# Minibinder variants against bacterial non-heme chloroperoxidase

The target is a bacterial non-heme chloroperoxidase.

Target sequence: MPYLEKTTAQHDADVSIYFEDQGEGQPIILIHGWPLSGAMWEYQVPTLIENGYRVITYDRRGFGKSSRPWNGYDYHTMAEDLNDLIEQLEIEDVILVGFSMGGGELAQYVDTFGTSKIDKLVFMSSIAPYLLKTDDNPSGAPR

Starting minibinder sequence: MRVRYVRRDEDGFAVSEVLDDDGRVVGKLLANDKVPALFEIPADNAEDTRRMLAFINRPELYPKNPDEVVEIPR

The two are predicted to dock like this:
């Protein structure tokens, strides 16, 4: 079933998250940027499969084929979606790849759930949003 | 952890290696003058991951020249 269904979860949001899980080997999860979807990866997936990876893509809530709930677009909630996917697919030793906004989701995942299931993080032209909190040094920035 | 400049590739990206405390290569950084195109890092623990994520947002600290090695700030 290419959907993670969260209506049976304890968090009771009526949210379906579309995913694809193809190939065998070390898992790689490819996380799309705003306002795209997992389909952005269509040219990378076959090559990664040919190189011996299990490749997972998913559509973030509010995008692609996934549900569009009224709320839950904060990074913490989106990182919970990623965690639920990892747990449902029984993923271990994963390479997480974040493009653009997807990098911020990775950073949030690490803060909330730790790194025990992660082998490597790959950022591709990404901005990590909680690293974008400017701690302005308005009275003289040290170098 | 440290980042060591290796070369500039055919597409004009600076290629650097991420080194652990034992000098082993554990990741890489491909960057141009403004933003990294790809930054591969180990996921050993949350604190080190946050250090490395903070580093990717500080391109002024990246090594740019042969023999240059920089320390990732704590």
């Amino acid at each position: 079933m290419p959907y993670l269904e969260k209506t049976t979860a304890q968090h009771d949001a009526d949210v379906s998250i579309y995913f694809e899980d193809q190939g065998e080997g070390q898992p790689i999860i490819l996380i799309h940027g705003w306002p795209l979807s997992g389909a952005m990866w269509e040219y990378q997936v076959p090559t990664l499969i040919e190189n011996g990876y299990r490749v997972i893509t998913y559509d973030r809530r509010g995008f692609g084929k996934s549900s569009r709930p009224w709320n839950g677009y904060d990074y913490h909630t989106m990182a919970e979606d990623l965690n639920d996917l990892i747990e449902q697919l029984e993923i271990e030793d994963v390479i997480l790849v974040g493009f653009s906004m997807g990098g911020g989701e990775l950073a949030q995942y690490v803060d909330t759930f730790g790194t025990s299931k992660i082998d490597k993080l790959v950022f591709m032209s990404s901005i990590a949003p909680y690293l974008l909190k400017t701690d302005d040094n308005p009275s003289g920035a040290p170098r | 952890m440290r980042v060591r400049y290796v070369r500039r590739d055919e597409d004009g990206f600076a290629v650097s290696e991420v080194l652990d405390d034992d000098g082993r290569v554990v990741g890489k950084l491909l960057a141009n003058d403004k933003v990294p195109a790809l930054f591969e890092i180990p996921a050993d623990n949350a604190e080190d991951t946050r250090r490395m994520l903070a580093f990717i947002n500080r391109p002024e600290l990246y090594p740019k020249n042969p023999d240059e090695v920089v320390e990732i700030p704590r």

All structures and binding outcomes described here are computed predictions, and none has been measured in a laboratory.

1. The predicted binding call for glutamate in place of binder Pro36 is a loss against the starting design, which remains the reference, meaning the best design so far. The proline sits in the binder's fourth strand and only grazes target Ser125. With glutamate there, no reliable bound structure emerges, and such a faint original contact does not explain why.

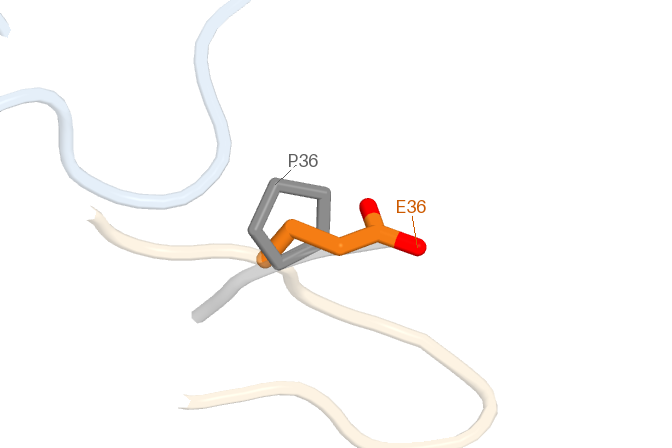
Glutamate in place of binder Pro36, laid onto the earlier pose, with the old side chain gray and the new one orange; target residues, blue in close-ups, are too distant to appear here. These views use one predicted model apiece and draw its polar contacts as dashes; the text counts only contacts that most of the models share.

2. With isoleucine in place of Phe39, the binder's hold on the target is predicted to tighten. Both residues pair with target Phe123 through backbone hydrogen bonding, but isoleucine also packs against it. Its compact, branched side chain probably fits better beside the target's ring. The binder shifts, bringing its Pro36 against target Phe99, its Ile56 against target Ser125, and its Asn57 into a hydrogen bond with the backbone of target Ser126. This candidate becomes the reference.

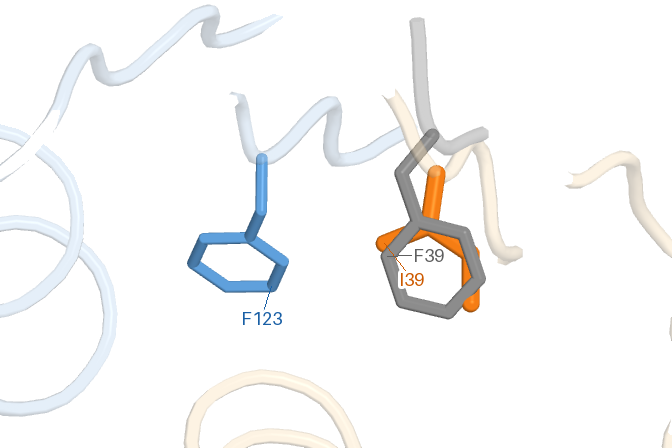
Isoleucine in place of binder Phe39 beside target Phe123, with the old binder laid onto the new pose.

3. What isoleucine in place of binder Ala37 does is sharply reduce predicted binding. The alanine hydrogen-bonds to target Ser125 through its backbone, whereas the candidate cannot be placed on the target with confidence. A bulky side chain may keep the two strands from approaching closely enough to pair. Ala37 stays.

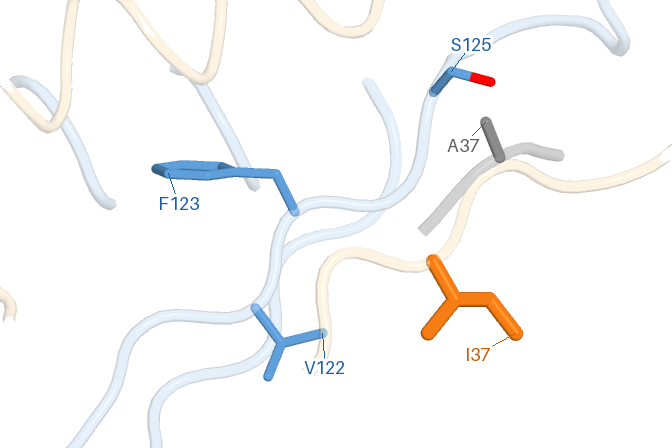
Isoleucine in place of binder Ala37, laid onto the earlier pose near target Val122, Phe123 and Ser125.

4. Given leucine in place of binder Ala37, threonine in place of Glu40 and arginine in place of Ile41, the candidate is expected to fall short of the reference in binding. In the reference, these positions meet target Ser125, Lys120 with Val122, and Leu121, respectively. The candidate has no dependable pose. Putting a charge against the nonpolar target Leu121 is a plausible cost, but the mutations cannot be judged separately, and none is kept.

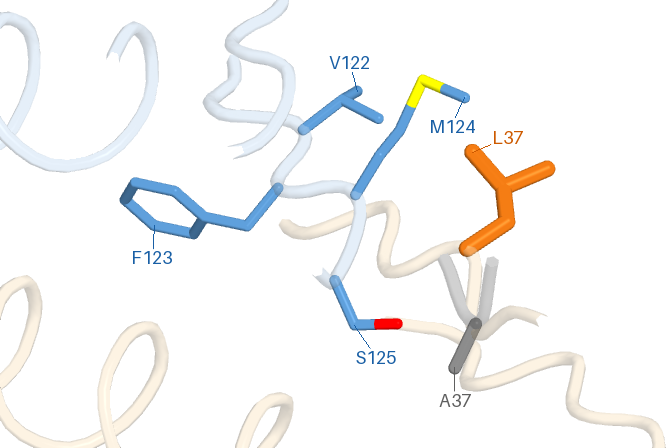
Leucine in place of binder Ala37, laid onto the earlier pose near target Val122, Phe123, Met124 and Ser125.

5. The candidate with aspartate in place of binder Pro42 is predicted to bind more avidly than the reference. Proline only brushes target Asp119 and Leu121, while aspartate forms a salt bridge with target Lys120, a likely source of the gain. As the pose adjusts, binder Ala43 trades contacts with target Thr115 and Leu121 for backbone pairing and packing with target Asp119. Binder Met52 reaches target Phe123, and binder Ala46 leaves target Val110. Asp42 is carried forward.

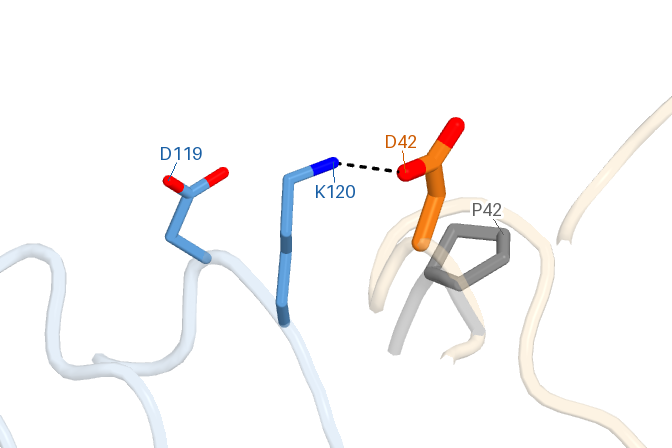
Aspartate in place of binder Pro42, with target Asp119 and Lys120.

6. For phenylalanine in place of binder Leu53 and aspartate in place of both Asn57 and Pro59, the computed binding call is a large loss. The new ring keeps leucine's contacts with target Gly103 and Phe123 and adds Gly104. However, position 57 loses its hydrogen bond to the backbone of target Ser126, and position 59 comes off target Tyr130. In the shifted pose, binder Ile39 and Arg50 stop packing against target Phe123 and Ala107. A new salt bridge from binder Asp9 to target Lys133 apparently cannot compensate, and the reference stands.

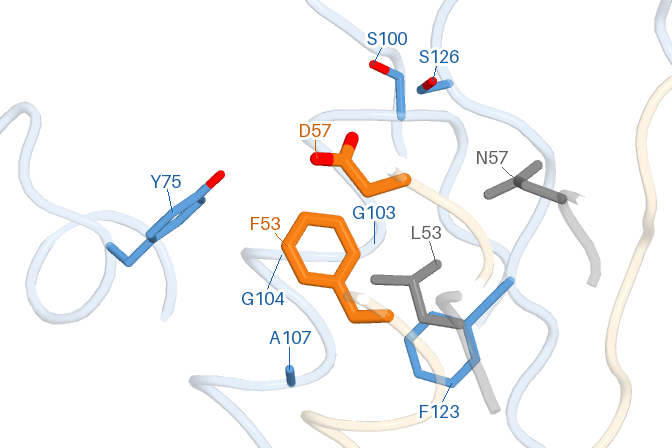
Phenylalanine in place of binder Leu53 and aspartate in place of Asn57, with target residues including Gly103, Gly104, Phe123 and Ser126.

7. With valine in place of Leu38, aspartate in place of Ile39 and phenylalanine in place of Glu40, the binder's hold is expected to loosen greatly. The original residues lie against target Val122, Phe123 and Lys120, and no credible complex is found once they are replaced. A carboxylate beside the ring of target Phe123 would be costly to strip of water, although its effect is not isolated here. All three mutations are dropped.

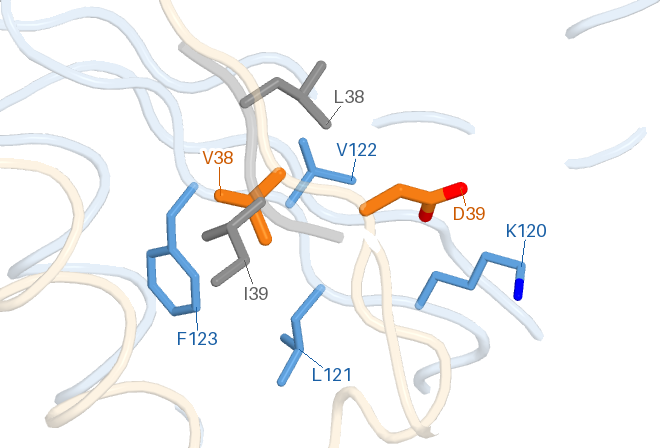
Aspartate in place of binder Ile39 and valine in place of Leu38, laid onto the earlier pose along target Lys120 to Phe123.

8. What leucine in place of binder Val15, valine in place of Ala37 and phenylalanine in place of Ile39 do together is reduce modelled binding. Leu15 makes only a glancing contact with target Pro142, and Val37 keeps its pairing with target Ser125 while reaching Tyr130. The pose moves, and binder positions 39 and 52 both stop packing against target Phe123. That loss agrees with the earlier advantage of isoleucine at 39, though the other mutations may contribute. The reference is unchanged.

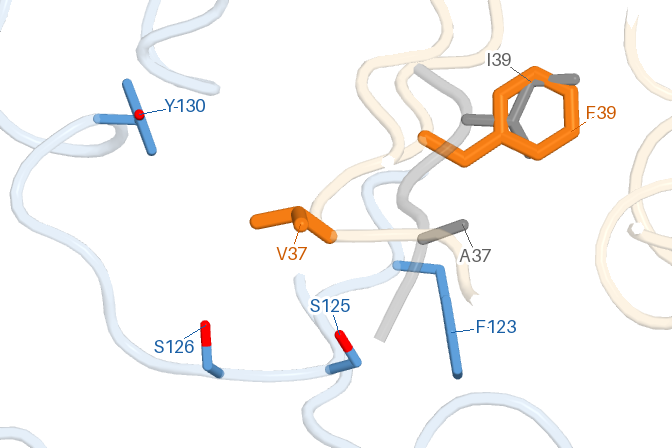
Valine in place of binder Ala37 and phenylalanine in place of Ile39 near target Phe123, Ser125 and Tyr130, with the old binder laid onto the new pose.

9. Given tyrosine in place of binder Lys28, the candidate is expected to fall far short of the reference in binding. This lysine, in the third strand, has no lasting contact with the target, yet replacing it leaves the bound arrangement uncertain. The contacts offer no explanation, and Lys28 is retained.

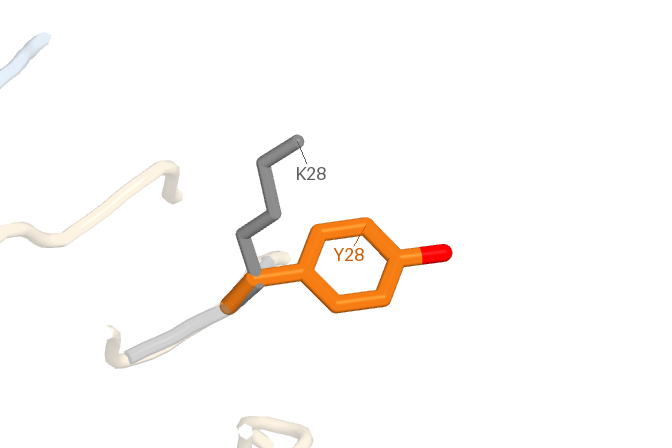
Tyrosine in place of binder Lys28, laid onto the earlier pose, with no target residue near enough to draw.

10. The candidate with phenylalanine in place of binder Arg50 is predicted to bind about as well as the reference. From the binder's first helix, arginine rests on target Ala107, hydrogen-bonds to Gln108 and forms a salt bridge with Asp111. Phenylalanine keeps only the packing, while binder Ile56 gains contact with target Met124. The polar links may be worth little in competition with water, or the added packing may offset their loss. Arg50 stays.

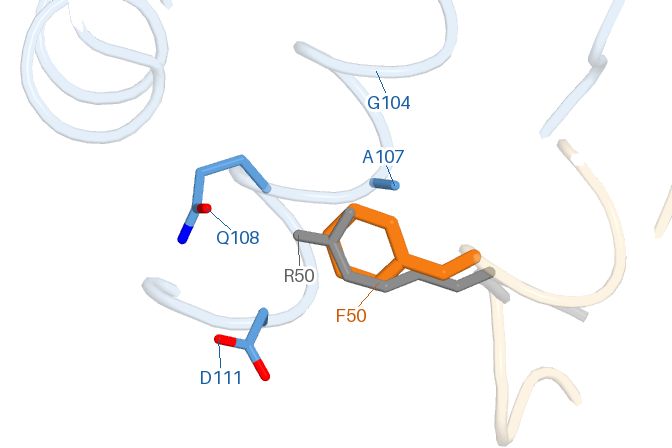
Phenylalanine in place of binder Arg50, with target Gly104, Ala107, Gln108 and Asp111.

11. The predicted binding call for aspartate in place of binder Ala43 is a heavy loss. This loop alanine nestles against target Thr115, Ile118 and Asp119 and pairs with the backbone of the last. The candidate yields no trustworthy pose and is set aside. Aspartate probably crowds the site and brings like charge close to target Asp119.

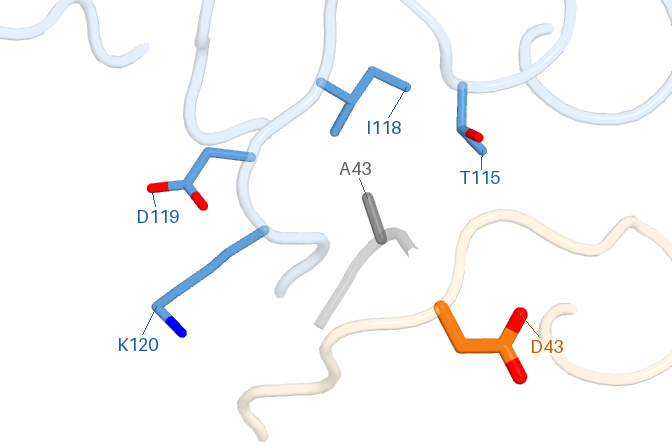
Aspartate in place of binder Ala43, laid onto the earlier pose near target Thr115, Ile118, Asp119 and Lys120.

12. With glutamate in place of Pro36, phenylalanine in place of Ile39 and leucine in place of Glu40, the binder's modelled hold loosens greatly. In the reference, these positions pack against target Ile127, Phe123, and Lys120 with Val122, respectively. The candidate's position on the target is unresolved. Phenylalanine at 39 has already ranked below isoleucine, but its share of this drop is unknown. None of the mutations is kept.

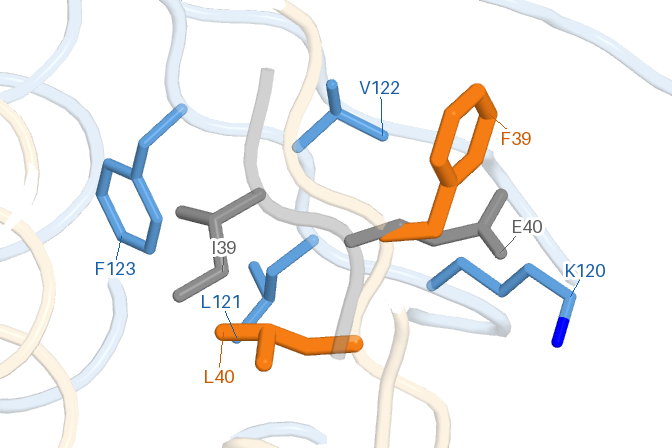
Leucine in place of binder Glu40 and phenylalanine in place of Ile39, laid onto the earlier pose along target Lys120 to Phe123.

13. What glycine in place of binder Val35, glutamate in place of Pro36 and glutamine in place of Glu40 do together is boost predicted binding. Gly35 skims target Ser125, where valine had no steady contact. Position 36 moves from target Ile127 to hydrogen-bond and pack with Ser126, and Gln40 still lies against target Lys120 and Val122. The shift costs binder Ile39 its packing with target Phe123 and binder Asn57 its bond to target Ser126. Since glutamate at 36 ranks lower alone in candidate 1, its value seems to depend on context, perhaps on a flexible glycine next door. All three mutations enter the reference, with no single one credited.

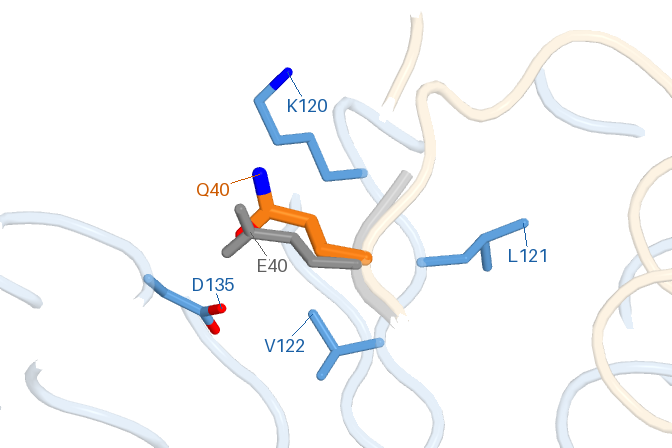
Glutamine in place of binder Glu40 near target Lys120, Leu121, Val122 and Asp135, with the old binder laid onto the new pose.

14. Given tyrosine in place of binder Lys28 in this new background, the candidate is expected to trail the reference in binding. Lysine lightly touches target Asp135, whereas tyrosine packs against target Pro142 and hydrogen-bonds to its backbone. Meanwhile, binder Glu36 and Thr49 lose their packing with target Ser126 and Val110. The new contacts may come at the expense of fit elsewhere, and Lys28 stays.

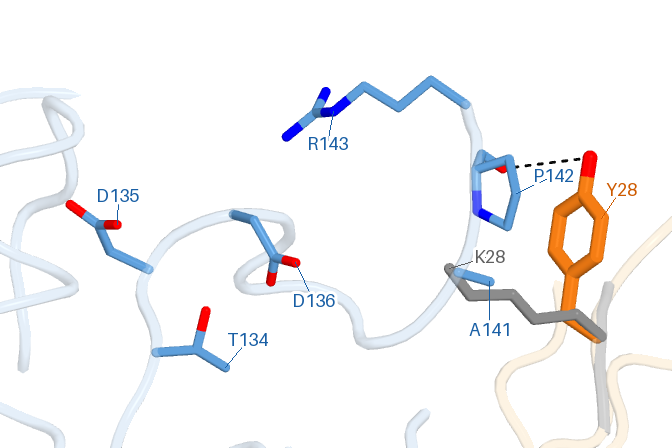
Tyrosine in place of binder Lys28, with target residues including Asp135 and Pro142.

15. The candidate with valine in place of binder Ala37 is predicted to bind less avidly than the reference. Backbone bonding to target Ser125 survives, but the helix contacts change: binder Thr49 leaves target Ala107 and Phe123, and binder Arg50 also leaves Ala107 as binder Leu53 meets it. Even modest extra bulk at 37 may disturb how the helix sits, which fits the losses in candidates carrying isoleucine or leucine there. Alanine is retained.

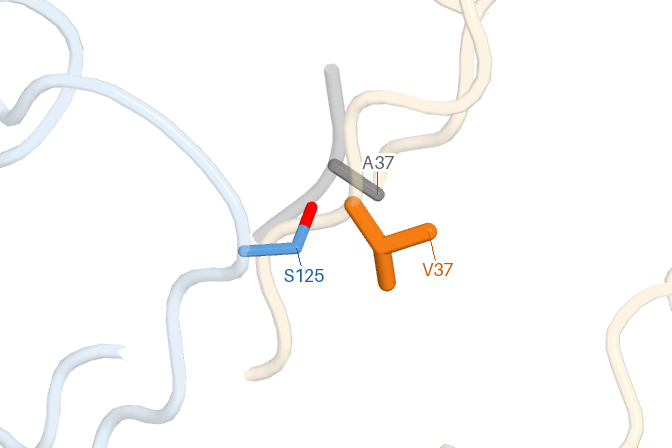
Valine in place of binder Ala37, with target Ser125.

16. For glutamine in place of binder Ile41, glutamate in place of Thr49 and tyrosine in place of Leu53, the computed binding call is a large loss. The original residues together cover a nonpolar target patch made of Gly103, Ala107, Val110, Leu121 and Phe123. No convincing complex forms with the replacements, plausibly because they push polar or charged groups, and extra bulk, into that patch. Their individual effects are unknown, and the reference stands.

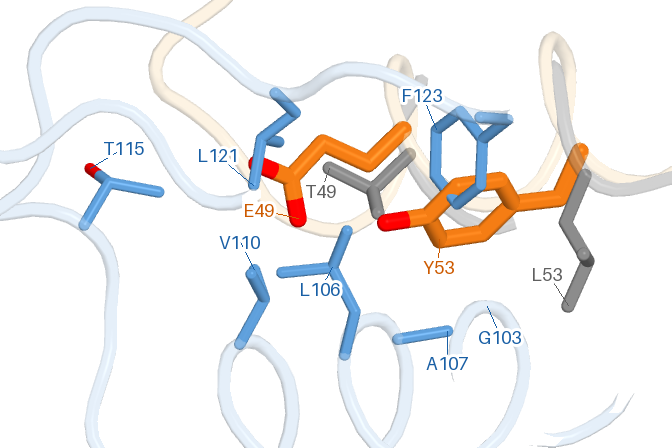
Tyrosine in place of binder Leu53 and glutamate in place of Thr49, laid onto the earlier pose near target residues including Ala107, Val110, Leu121 and Phe123.

17. With tyrosine in place of Leu38, the binder's hold is predicted to loosen. Tyrosine keeps leucine's packing against target Val122 and Met124 and extends to Arg143. Binder Ile39 regains its packing with target Phe123, while binder Ile56 loses target Met124. These exchanges do not clearly account for the decline. Leu38 stays.

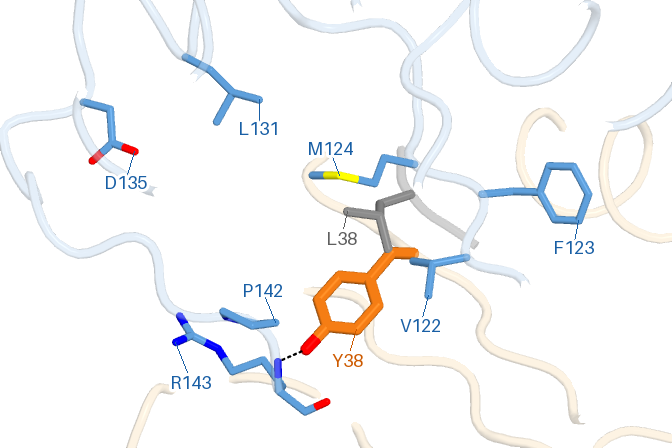
Tyrosine in place of binder Leu38, with target residues including Val122, Met124 and Arg143.

18. What alanine in place of binder Thr49 does is boost computed binding. Threonine presses against target Ala107, Val110, Leu121 and Phe123, whereas alanine only just reaches the last two. Binder Ile39, however, packs against target Phe123 again. The smaller residue may let its neighbours settle, and it avoids holding a hydroxyl against a nonpolar surface. This candidate becomes the reference.

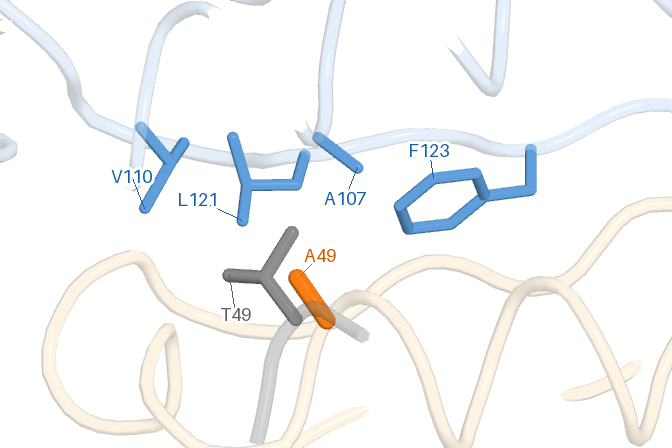
Alanine in place of binder Thr49, with target Ala107, Val110, Leu121 and Phe123.

The best design overall is candidate 18, which differs from the start by carrying Gly35, Glu36, Ile39, Gln40, Asp42 and Ala49. Its predicted binding is far better than that of the starting design, and its interface is modelled with confidence.

Final minibinder sequence: MRVRYVRRDEDGFAVSEVLDDDGRVVGKLLANDKGEALIQIDADNAEDARRMLAFINRPELYPKNPDEVVEIPR

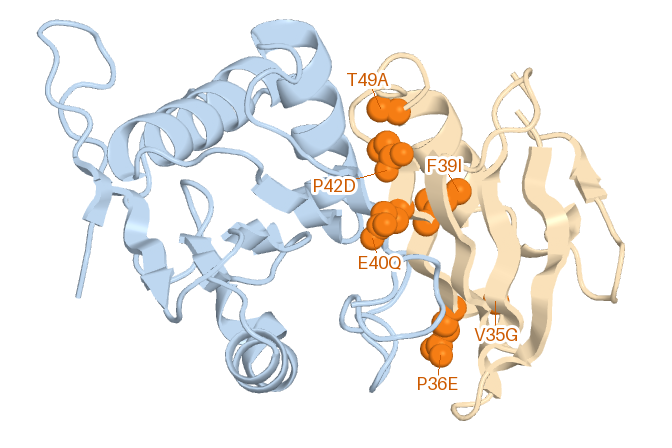
The whole final complex, with the target pale blue, the binder pale orange and the side chains that differ from the start shown as orange spheres.

The predictions favor a binder whose strand pairs with the target's, using the backbones of binder positions 37, 39, 41 and 43 against target Ser125, Phe123, Leu121 and Asp119. Alanine suits 37 and 43, while isoleucine at 39 and 41 adds nonpolar packing. Between them, binder Leu38 covers target Val122, Met124 and Leu131, binder Gln40 lies along target Lys120 and Val122, and binder Asp42 complements that lysine's charge. Glutamate at 36 reaches target Ser126, but is favored only as tested alongside Gly35 and Gln40.

On the binder's helix, the predictions favor a small alanine at 49, with the nonpolar Met52, Leu53 and Ile56 gathered around target Phe123. Position 50 accepts arginine or phenylalanine about equally. The predictions weigh against larger side chains at 37, aspartate at 43, phenylalanine at 39 and tyrosine at 28 or 38. Judging from combined mutations only, they also disfavor charged or strongly polar groups facing the nonpolar patch around target Leu121 and Phe123.